# Nanobody binding at the tryptophan face of a response regulator

A tryptophan on a target helix is the most distinctive residue of this site, which also takes in a nearby arginine, an aspartate and part of a second helix. The target is the CheY-like receiver, AAA-type ATPase, and DNA-binding domain containing response regulator from Desulfocurvibacter africanus, and the sequence used may be just one domain.

Target sequence: MKPSIPWRILVTDRNPRVRRLLCRELEREGFRVLSASGWSEIARAMDNGVDCVVMDLNLPSQAGQDGAVLLEQLKRNSPDVPVVVHAFSSEEALEAGTLRLASAVVEKSGNTEDLKAAVRRVLAHGSGGRKA

Starting nanobody (VHH): EVQLVESGGGLVQPGGSLRLSCAASDYTKIFALMGWYRQAPGKGREFVAAISLKGFTFYADSVKGRFTISRDNSKNTVYLQMNSLRAEDTAVYYCAAEPLDSYGFNYWGQGTQVTVSS

This is the structural model for those sequences.
């Protein structure tokens, strides 16, 4: 049964052009997409409720956050919301232990198909559903 | 209008601790974010920590691991537990809040002095 309201996906990325691309591609998949460029927008989006987060490991450090700390906070504060980490392979190698908290890890590449598939997969498993 | 009322500042030796409190005067005003900024002599105001309505926390790099922010929504109050204080933490600390219906920290306290001196 499809929900009467589209799944809400929060997209974060350090690069505004990447954020715009990801938003467009995920909206084309039928999701309601929210974007955030920094910690305050992320905090407010999480408080309002989202079904999945697409997370950049390297957001700007205005709040002193790196991706590992932010991932821990997301899982602590909203454990039922799946987090898909979207990162370059060099960042994945440096953060491998922390990335075990993620629901999926997707390498940044020249296309968005793997990211779309990961988002659909984590939502289908019900860990990011509308149960709350 | 809503006022933010700060307490807990003072003089402390290096390595010491202080706990700051900030209460909003109107319990019916809901703030999406409450937090702390500080301003040292001759410097601009800098972010210290913030906490969202549901407990999402953010810290400046310079205070991570030493400071803990918390919030009691029933009292519309934010706290800052400051441990392992250093001379560079000396500043006026300002409570700040962002209302639920708009972006930007639009509410500010008058500030409380924290002095870390050997």
């Amino acid at each position: 049964m499809k929900p009467s309201i589209p799944w809400r996906i929060l997209v974060t990325d350090r690069n505004p052009r990447v954020r715009r691309l990801l938003c467009r591609e995920l909206e084309r998949e039928g999701f309601r997409v929210l974007s955030a460029s920094g910690w305050s927008e992320i905090a407010r989006a999480m408080d309002n409720g989202v079904d999945c987060v697409v997370m950049d490991l390297n957001l700007p450090s205005q709040a002193g956050q790196d991706g590992a700390v932010l991932l821990e906070q997301l899982k602590r504060n909203s454990p039922d919301v799946p987090v898909v980490v979207h990162a370059f392979s060099s960042e994945e190698a440096l953060e491998a232990g922390t990335l075990r908290l993620a629901s999926a890890v997707v390498e940044k590449s020249g296309n968005t198909e793997d990211l779309k598939a990961a988002v659909r997969r984590v939502l289908a498993h019900g860990s990011g559903g509308r149960k709350a | 209008e809503v006022q933010l009322v700060e307490s807990g500042g003072g003089l402390v030796q290096p390595g010491g601790s202080l706990r700051l409190s900030c209460a909003a005067s109107d319990y019916t005003k809901i703030f999406a974010l409450m937090g702390w900024y500080r301003q040292a002599p001759g410097k601009g105001r800098e972010f210290v920590a913030a906490i969202s309505l549901k407990g999402f926390t953010f810290y400046a790099d310079s205070v991570k691991g030493r400071f803990t922010i918390s919030r009691d929504n029933s009292k519309n109050t934010v706290y800052l537990q400051m441990n392992s204080l250093r001379a560079e933490d000396t500043a006026v600390y300002y409570c700040a809040a962002e209302p639920l219906d708009s972006y930007g920290f639009n509410y500010w306290g008058q500030g409380t002095q924290v002095t870390v001196s050997s």

Structures and outcomes alike are computed rather than measured, with each effect drawn from comparing predicted interfaces. Every mutant is built on, and judged against, the best design so far, here called the parent sequence.

At the start, the binder's CDR2 loop spans both helices. Its Phe58 lies against target Trp39, Phe56 sits between target Met46 and Leu74, and Ser52, Leu53 and Lys54 hydrogen-bond to target Asp47. The binder's CDR3 loop gathers around target Arg44, helped by Ala32 of CDR1.

## CDR2 and its neighbours across the helices

Introducing L33I/L53S/F56M/F105M into the binder keeps its predicted affinity about the same. Ser53 adds a side-chain hydrogen bond to target Asp47, while Met56 retains Ala43, Met46, Leu74 and Asn77 of the target but lacks the ring's reach to Leu70 and Gln73. Ile33 now rests on target Trp39, and Met105 grazes it. Elsewhere, binder Lys64 gains a salt bridge to Glu72, and CDR2 loses backbone bonds to Gln73 and Asn77. Gains and losses may cancel, and the starting sequence stays.

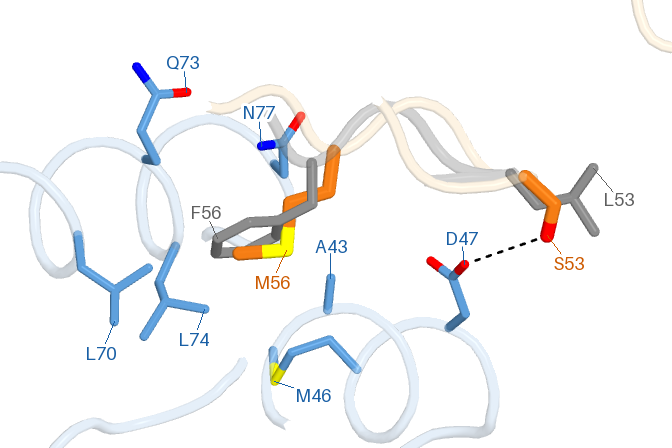
F56M and L53S are shown near target Met46, Asp47 and Leu74, with old side chains gray, new ones orange and target residues blue. In every panel, a dashed line is a polar contact in that particular model; a bond that most other predictions lack is treated as absent in the text.

Status of S52T: predicted affinity is greatly diminished versus the parent sequence. Ser52 hydrogen-bonds to target Asp47, whereas the mutant has no reliable binding arrangement. Threonine keeps the hydroxyl, so its extra methyl group may crowd the loop or turn that hydroxyl away.

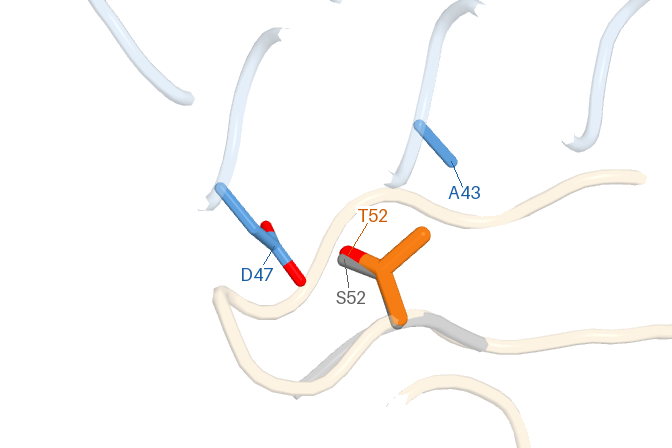
S52T is overlaid on the parent's pose beside target Ala43 and Asp47.

The predicted affinity class for Y59S is improved. Tyr59, at the end of CDR2, only brushes target Ala63 and Gln65, while Ser59 bonds to Gln65 through its backbone. Binder Lys64 also pairs with target Glu72, and binder Glu98 bonds to Ser40, although the backbone bonds from Gly55 to Asn77 and Thr57 to Gln73 lapse. Since the serine side chain makes no contact, removing the ring may simply let the strand settle differently. Y59S is carried forward.

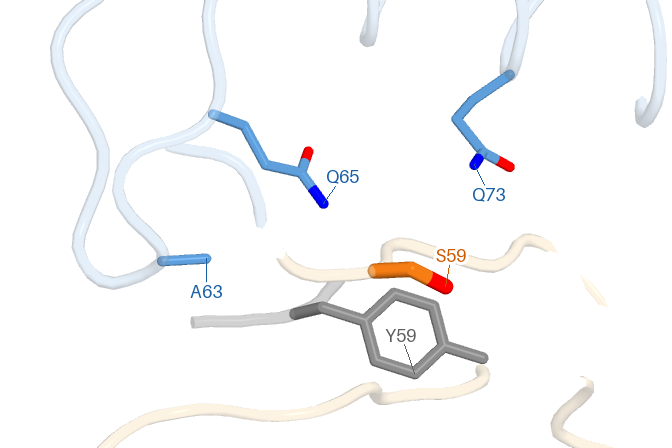
Y59S is shown with target Ala63, Gln65 and Gln73.

Introducing F58Y leaves modelled affinity much as it is. Both rings lie against target Trp39 and Leu70, but tyrosine trades Ala43 for Gln73 and hydrogen-bonds to Gln65. Binder Glu98 loses its bond to Ser40. The polar rim of this patch seems to accept a hydroxyl without net benefit, and Phe58 stays.

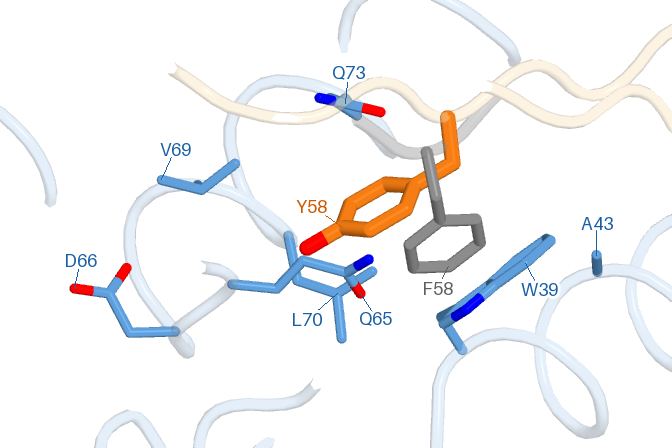
F58Y is shown among target Trp39, Gln65, Leu70 and Gln73.

Status of G55N/F56Q/F58H/F105Y: computed affinity falls far below that of the parent sequence. In the parent, Gly55 skims target Asp47 and Asn77, Phe56 covers Met46 and Leu74, and Phe58 and Phe105 lean on Trp39. The mutant cannot be placed with confidence. Polar groups over a hydrophobic patch are a plausible cause, as is losing glycine's flexibility, but no swap can be singled out.

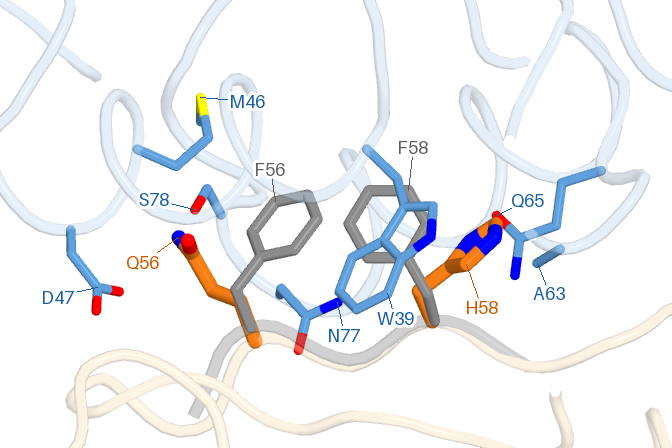
F56Q and F58H are overlaid on the parent's pose near target Trp39, Met46 and Asn77.

For S52H/T57S/F58A/E98Q, the predicted affinity class is severely compromised. The original side chains span the site: Ser52 bonds to target Asp47, Thr57 bonds to Gln73, Phe58 covers Trp39, and Glu98 forms a salt bridge with Arg44. No dependable complex emerges. Added bulk at 52, lost packing at 58 and lost charge at 98 could each contribute.

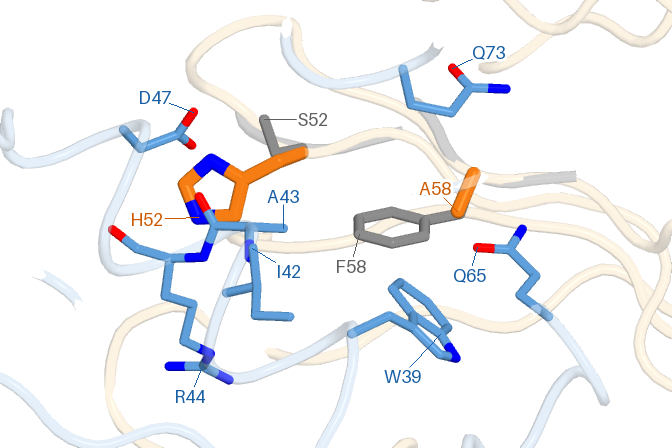
F58A and S52H are overlaid on the parent's pose with target Trp39, Ala43 and Asp47.

Introducing S52A/K54G/T57A/F58Y sharply lowers expected affinity. The alanines remove the hydroxyls that bond to target Asp47 and Gln73, and glycine removes the lysine side chain lying along Asp47, perhaps loosening the turn. How this mutant would sit is uncertain. Because F58Y alone is tolerated, suspicion falls on the other swaps or on the combination.

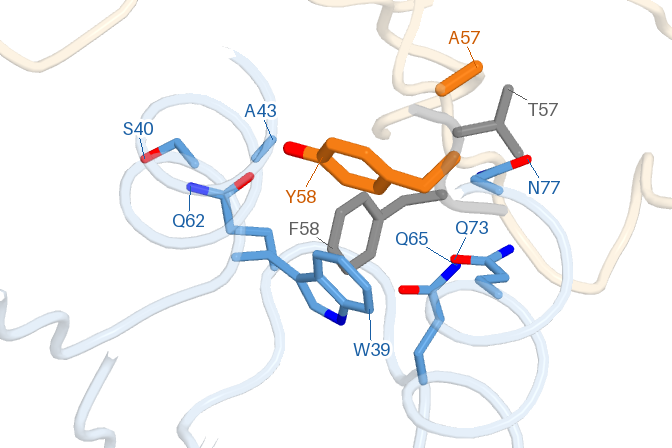
F58Y and T57A are shown with target Trp39, Gln65 and Gln73.

## The charged surface from Glu41 to Asp47

Status of Y103E: predicted affinity is retained from the parent sequence. In CDR3, Tyr103 rests against target Glu41 and Arg44, and glutamate instead puts a negative charge close to Glu41. Binder Glu98 loses its bond to Ser40, while the Thr57 backbone gains one to Asn77. Solvent may soften the repulsion, or the new bond may offset it. Tyr103 stays.

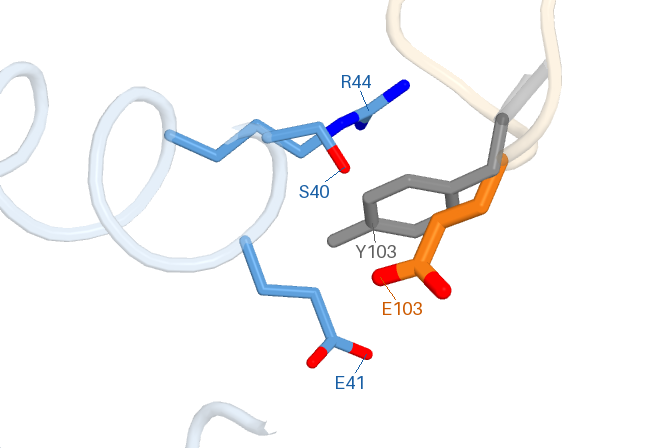
Y103E is shown beside target Ser40, Glu41 and Arg44.

The modelled affinity class for S52D is heavily compromised. The serine hydroxyl can donate a hydrogen bond to target Asp47, but a charged aspartate cannot, and would probably repel it. The mutant finds no convincing position on the target.

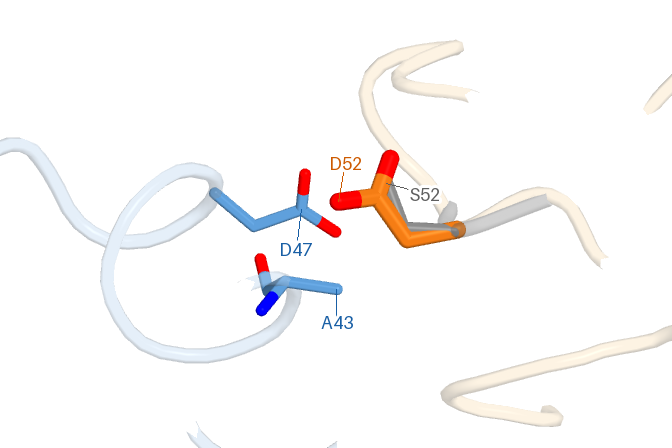
S52D is overlaid on the parent's pose next to target Ala43 and Asp47.

Introducing S52N lowers predicted affinity by a large margin. The serine's bond to target Asp47 again gives way to an unresolved interface. Asparagine is neutral and can donate hydrogen bonds, which suggests that size and geometry matter here as well as charge.

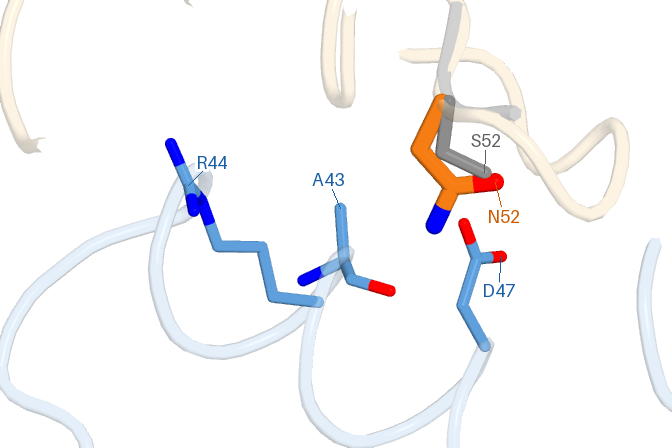
S52N is overlaid on the parent's pose with target Ala43, Arg44 and Asp47.

Status of A32R/S52Y/F56M/F58S: expected affinity is greatly diminished. Ala32 sits against target Arg44, so arginine there would bring like charges together. Tyrosine replaces the small serine at target Asp47, and the other swaps remove the rings covering Trp39 and Leu74. With no trustworthy structure these remain possibilities, though the result agrees with the other changes to Ser52.

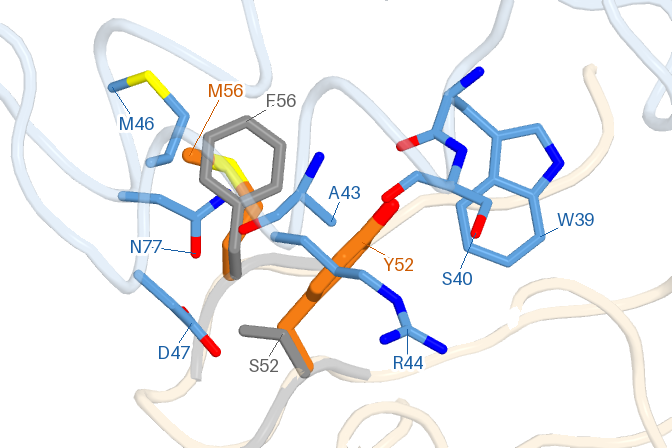
F56M and S52Y are overlaid on the parent's pose near target Met46, Asp47 and Asn77.

For S52K, the computed affinity class is severely compromised. Lysine could in principle replace the serine's hydrogen bond to target Asp47 with a salt bridge, yet no credible complex forms. A complementary charge apparently cannot make up for a side chain too long for this position.

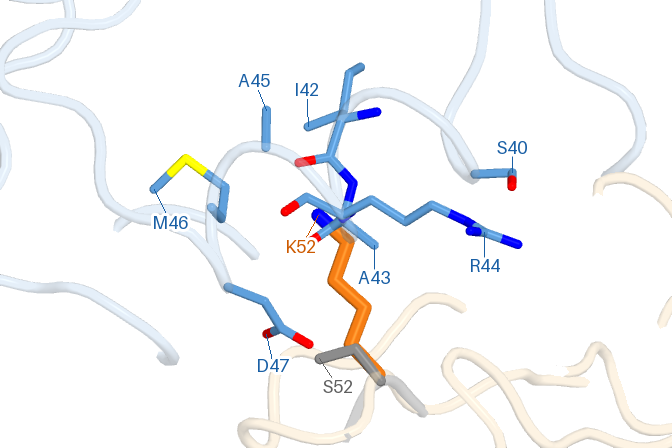
S52K is overlaid on the parent's pose among target Ala43, Arg44 and Asp47.

## CDR3 and the surface around Trp39

Introducing F105M keeps predicted affinity roughly level. Phe105, near the end of CDR3, presses against target Trp39, whereas methionine only grazes it. That contact therefore appears to contribute little, and the parent sequence is unchanged.

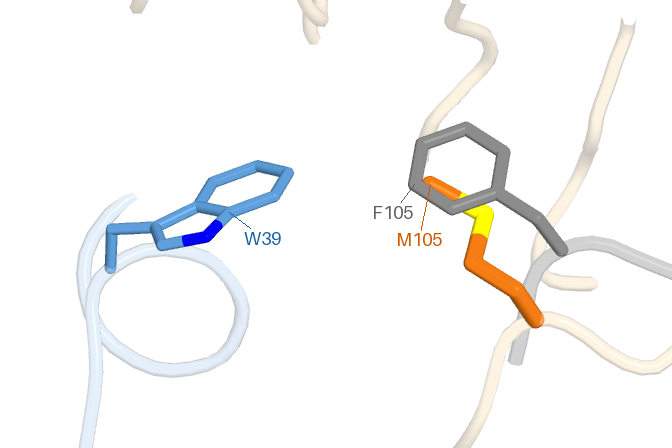
F105M is shown beside target Trp39.

Status of D101S: modelled affinity is retained. Neither aspartate nor serine at this CDR3 position makes lasting contact with the target, which fits the neutral result. Further off, binder Thr57 gains a backbone bond to Asn77 and binder Phe58 reaches Gln73, to no clear advantage. The mutant is not adopted.

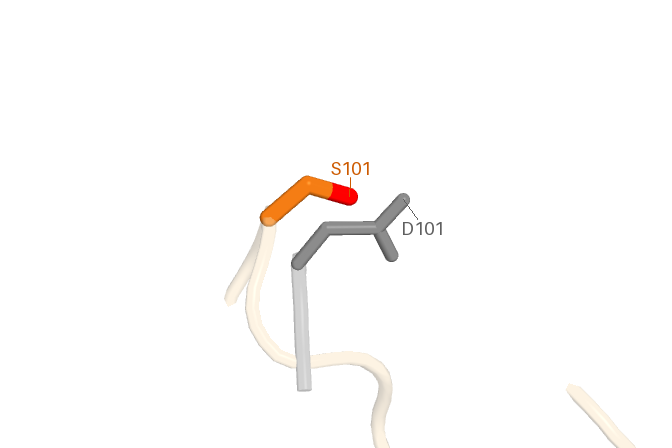
D101S is shown with no target residue close enough to draw.

The predicted affinity class for L33I/F56L/F58L/D101S is improved. Ile33 keeps target Trp39 and releases Ser40. Leu56 keeps Ala43 and Leu74 but exchanges Met46 and Asn77 for Trp39 and Gln73. Leu58 stays on Trp39 and trades Ala43 and Leu70 for Gln65, while Ser101 remains out of contact. The backbone bonds from binder Gly55 to Asn77 and Thr57 to Gln73 return, although Glu98 loses its packing against Arg44.

Smaller side chains that remain hydrophobic may let CDR2 sit closer to the second helix while enclosing the tryptophan. D101S is neutral alone, but the credit cannot be assigned to any one swap. All four enter the parent sequence.

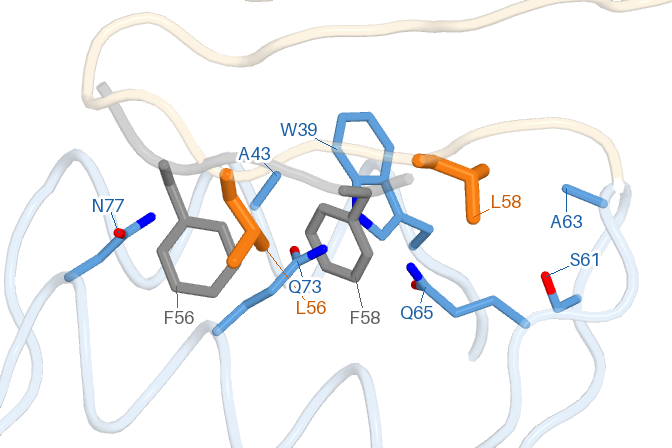
F56L and F58L are shown with target Trp39, Ala43, Gln65 and Gln73.

Introducing I33F lowers the binder's predicted affinity. Ile33 in CDR1 touches only target Trp39, while phenylalanine spreads onto Ser40, Ala43 and Arg44 as well. Binder Thr57 gains a backbone bond to Gln65, but Ala32 loses target Arg44, Glu98 loses Ser40 and Tyr103 loses Glu41. The ring seems to win its contacts by displacing its neighbours, and Ile33 stays.

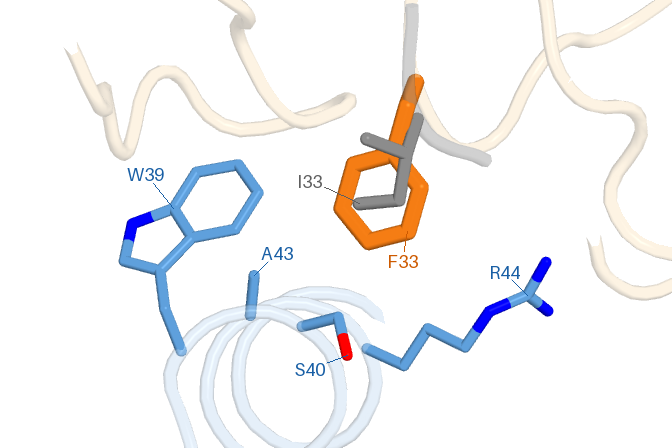
I33F is shown against target Trp39, Ser40, Ala43 and Arg44.

## The CDR2 turn at the helix end

Status of L53R: predicted affinity is improved over the parent sequence. Leu53 engages target Asp47 only through its backbone. Arginine preserves that bond, lies along Asp47, forms a salt bridge with it and hydrogen-bonds to target Asn48. A long, positive side chain appears to suit this acidic, polar helix end, with room that position 52 seems to lack. L53R is carried forward.

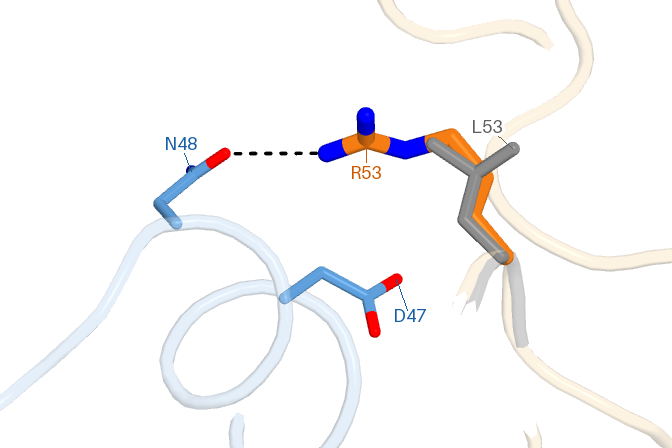
L53R is shown with target Asp47 and Asn48.

## The interface as a whole

The best design carries L33I/L53R/F56L/F58L/Y59S/D101S. Its predicted binding is far better than that of the starting nanobody, although confidence in its modelled interface is only moderate.

Final sequence: EVQLVESGGGLVQPGGSLRLSCAASDYTKIFAIMGWYRQAPGKGREFVAAISRKGLTLSADSVKGRFTISRDNSKNTVYLQMNSLRAEDTAVYYCAAEPLSSYGFNYWGQGTQVTVSS

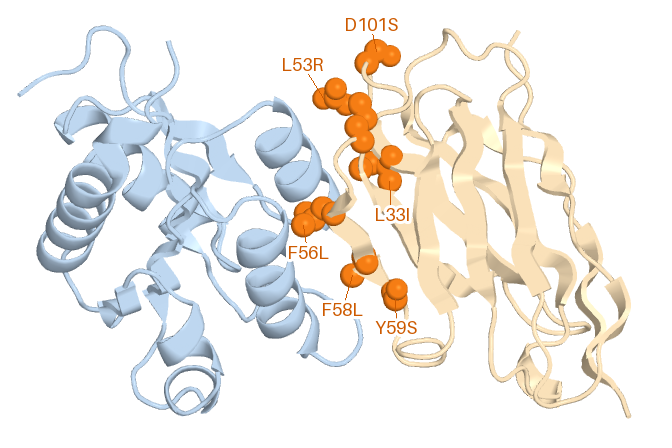
The whole final complex shows the target in pale blue, the binder in pale orange and the side chains that differ from the start as orange spheres.

At target Asp47, the predictions favor serine at binder position 52, backbone bonds from 53 and 54, and an arginine at 53 that also reaches Asn48. Around target Trp39 and the adjoining hydrophobic patch, they favor medium-sized nonpolar side chains, with Ile33, Leu56 and Leu58 supported as a set. Serine is preferred to tyrosine at 59.

The best model also holds target Arg44 with binder Ala32, Glu98, Tyr103 and the CDR3 backbone, and meets the second helix through Gly55 and Thr57. Of these residues only Tyr103 is swapped alone, and it tolerates the change, as do positions 101 and 105.

Above all, the predictions argue against replacing Ser52, even with threonine or a positive charge. They also disfavor a bulky ring at 33 and, on the weaker evidence of combined swaps, strongly polar or very small side chains at 56 and 58.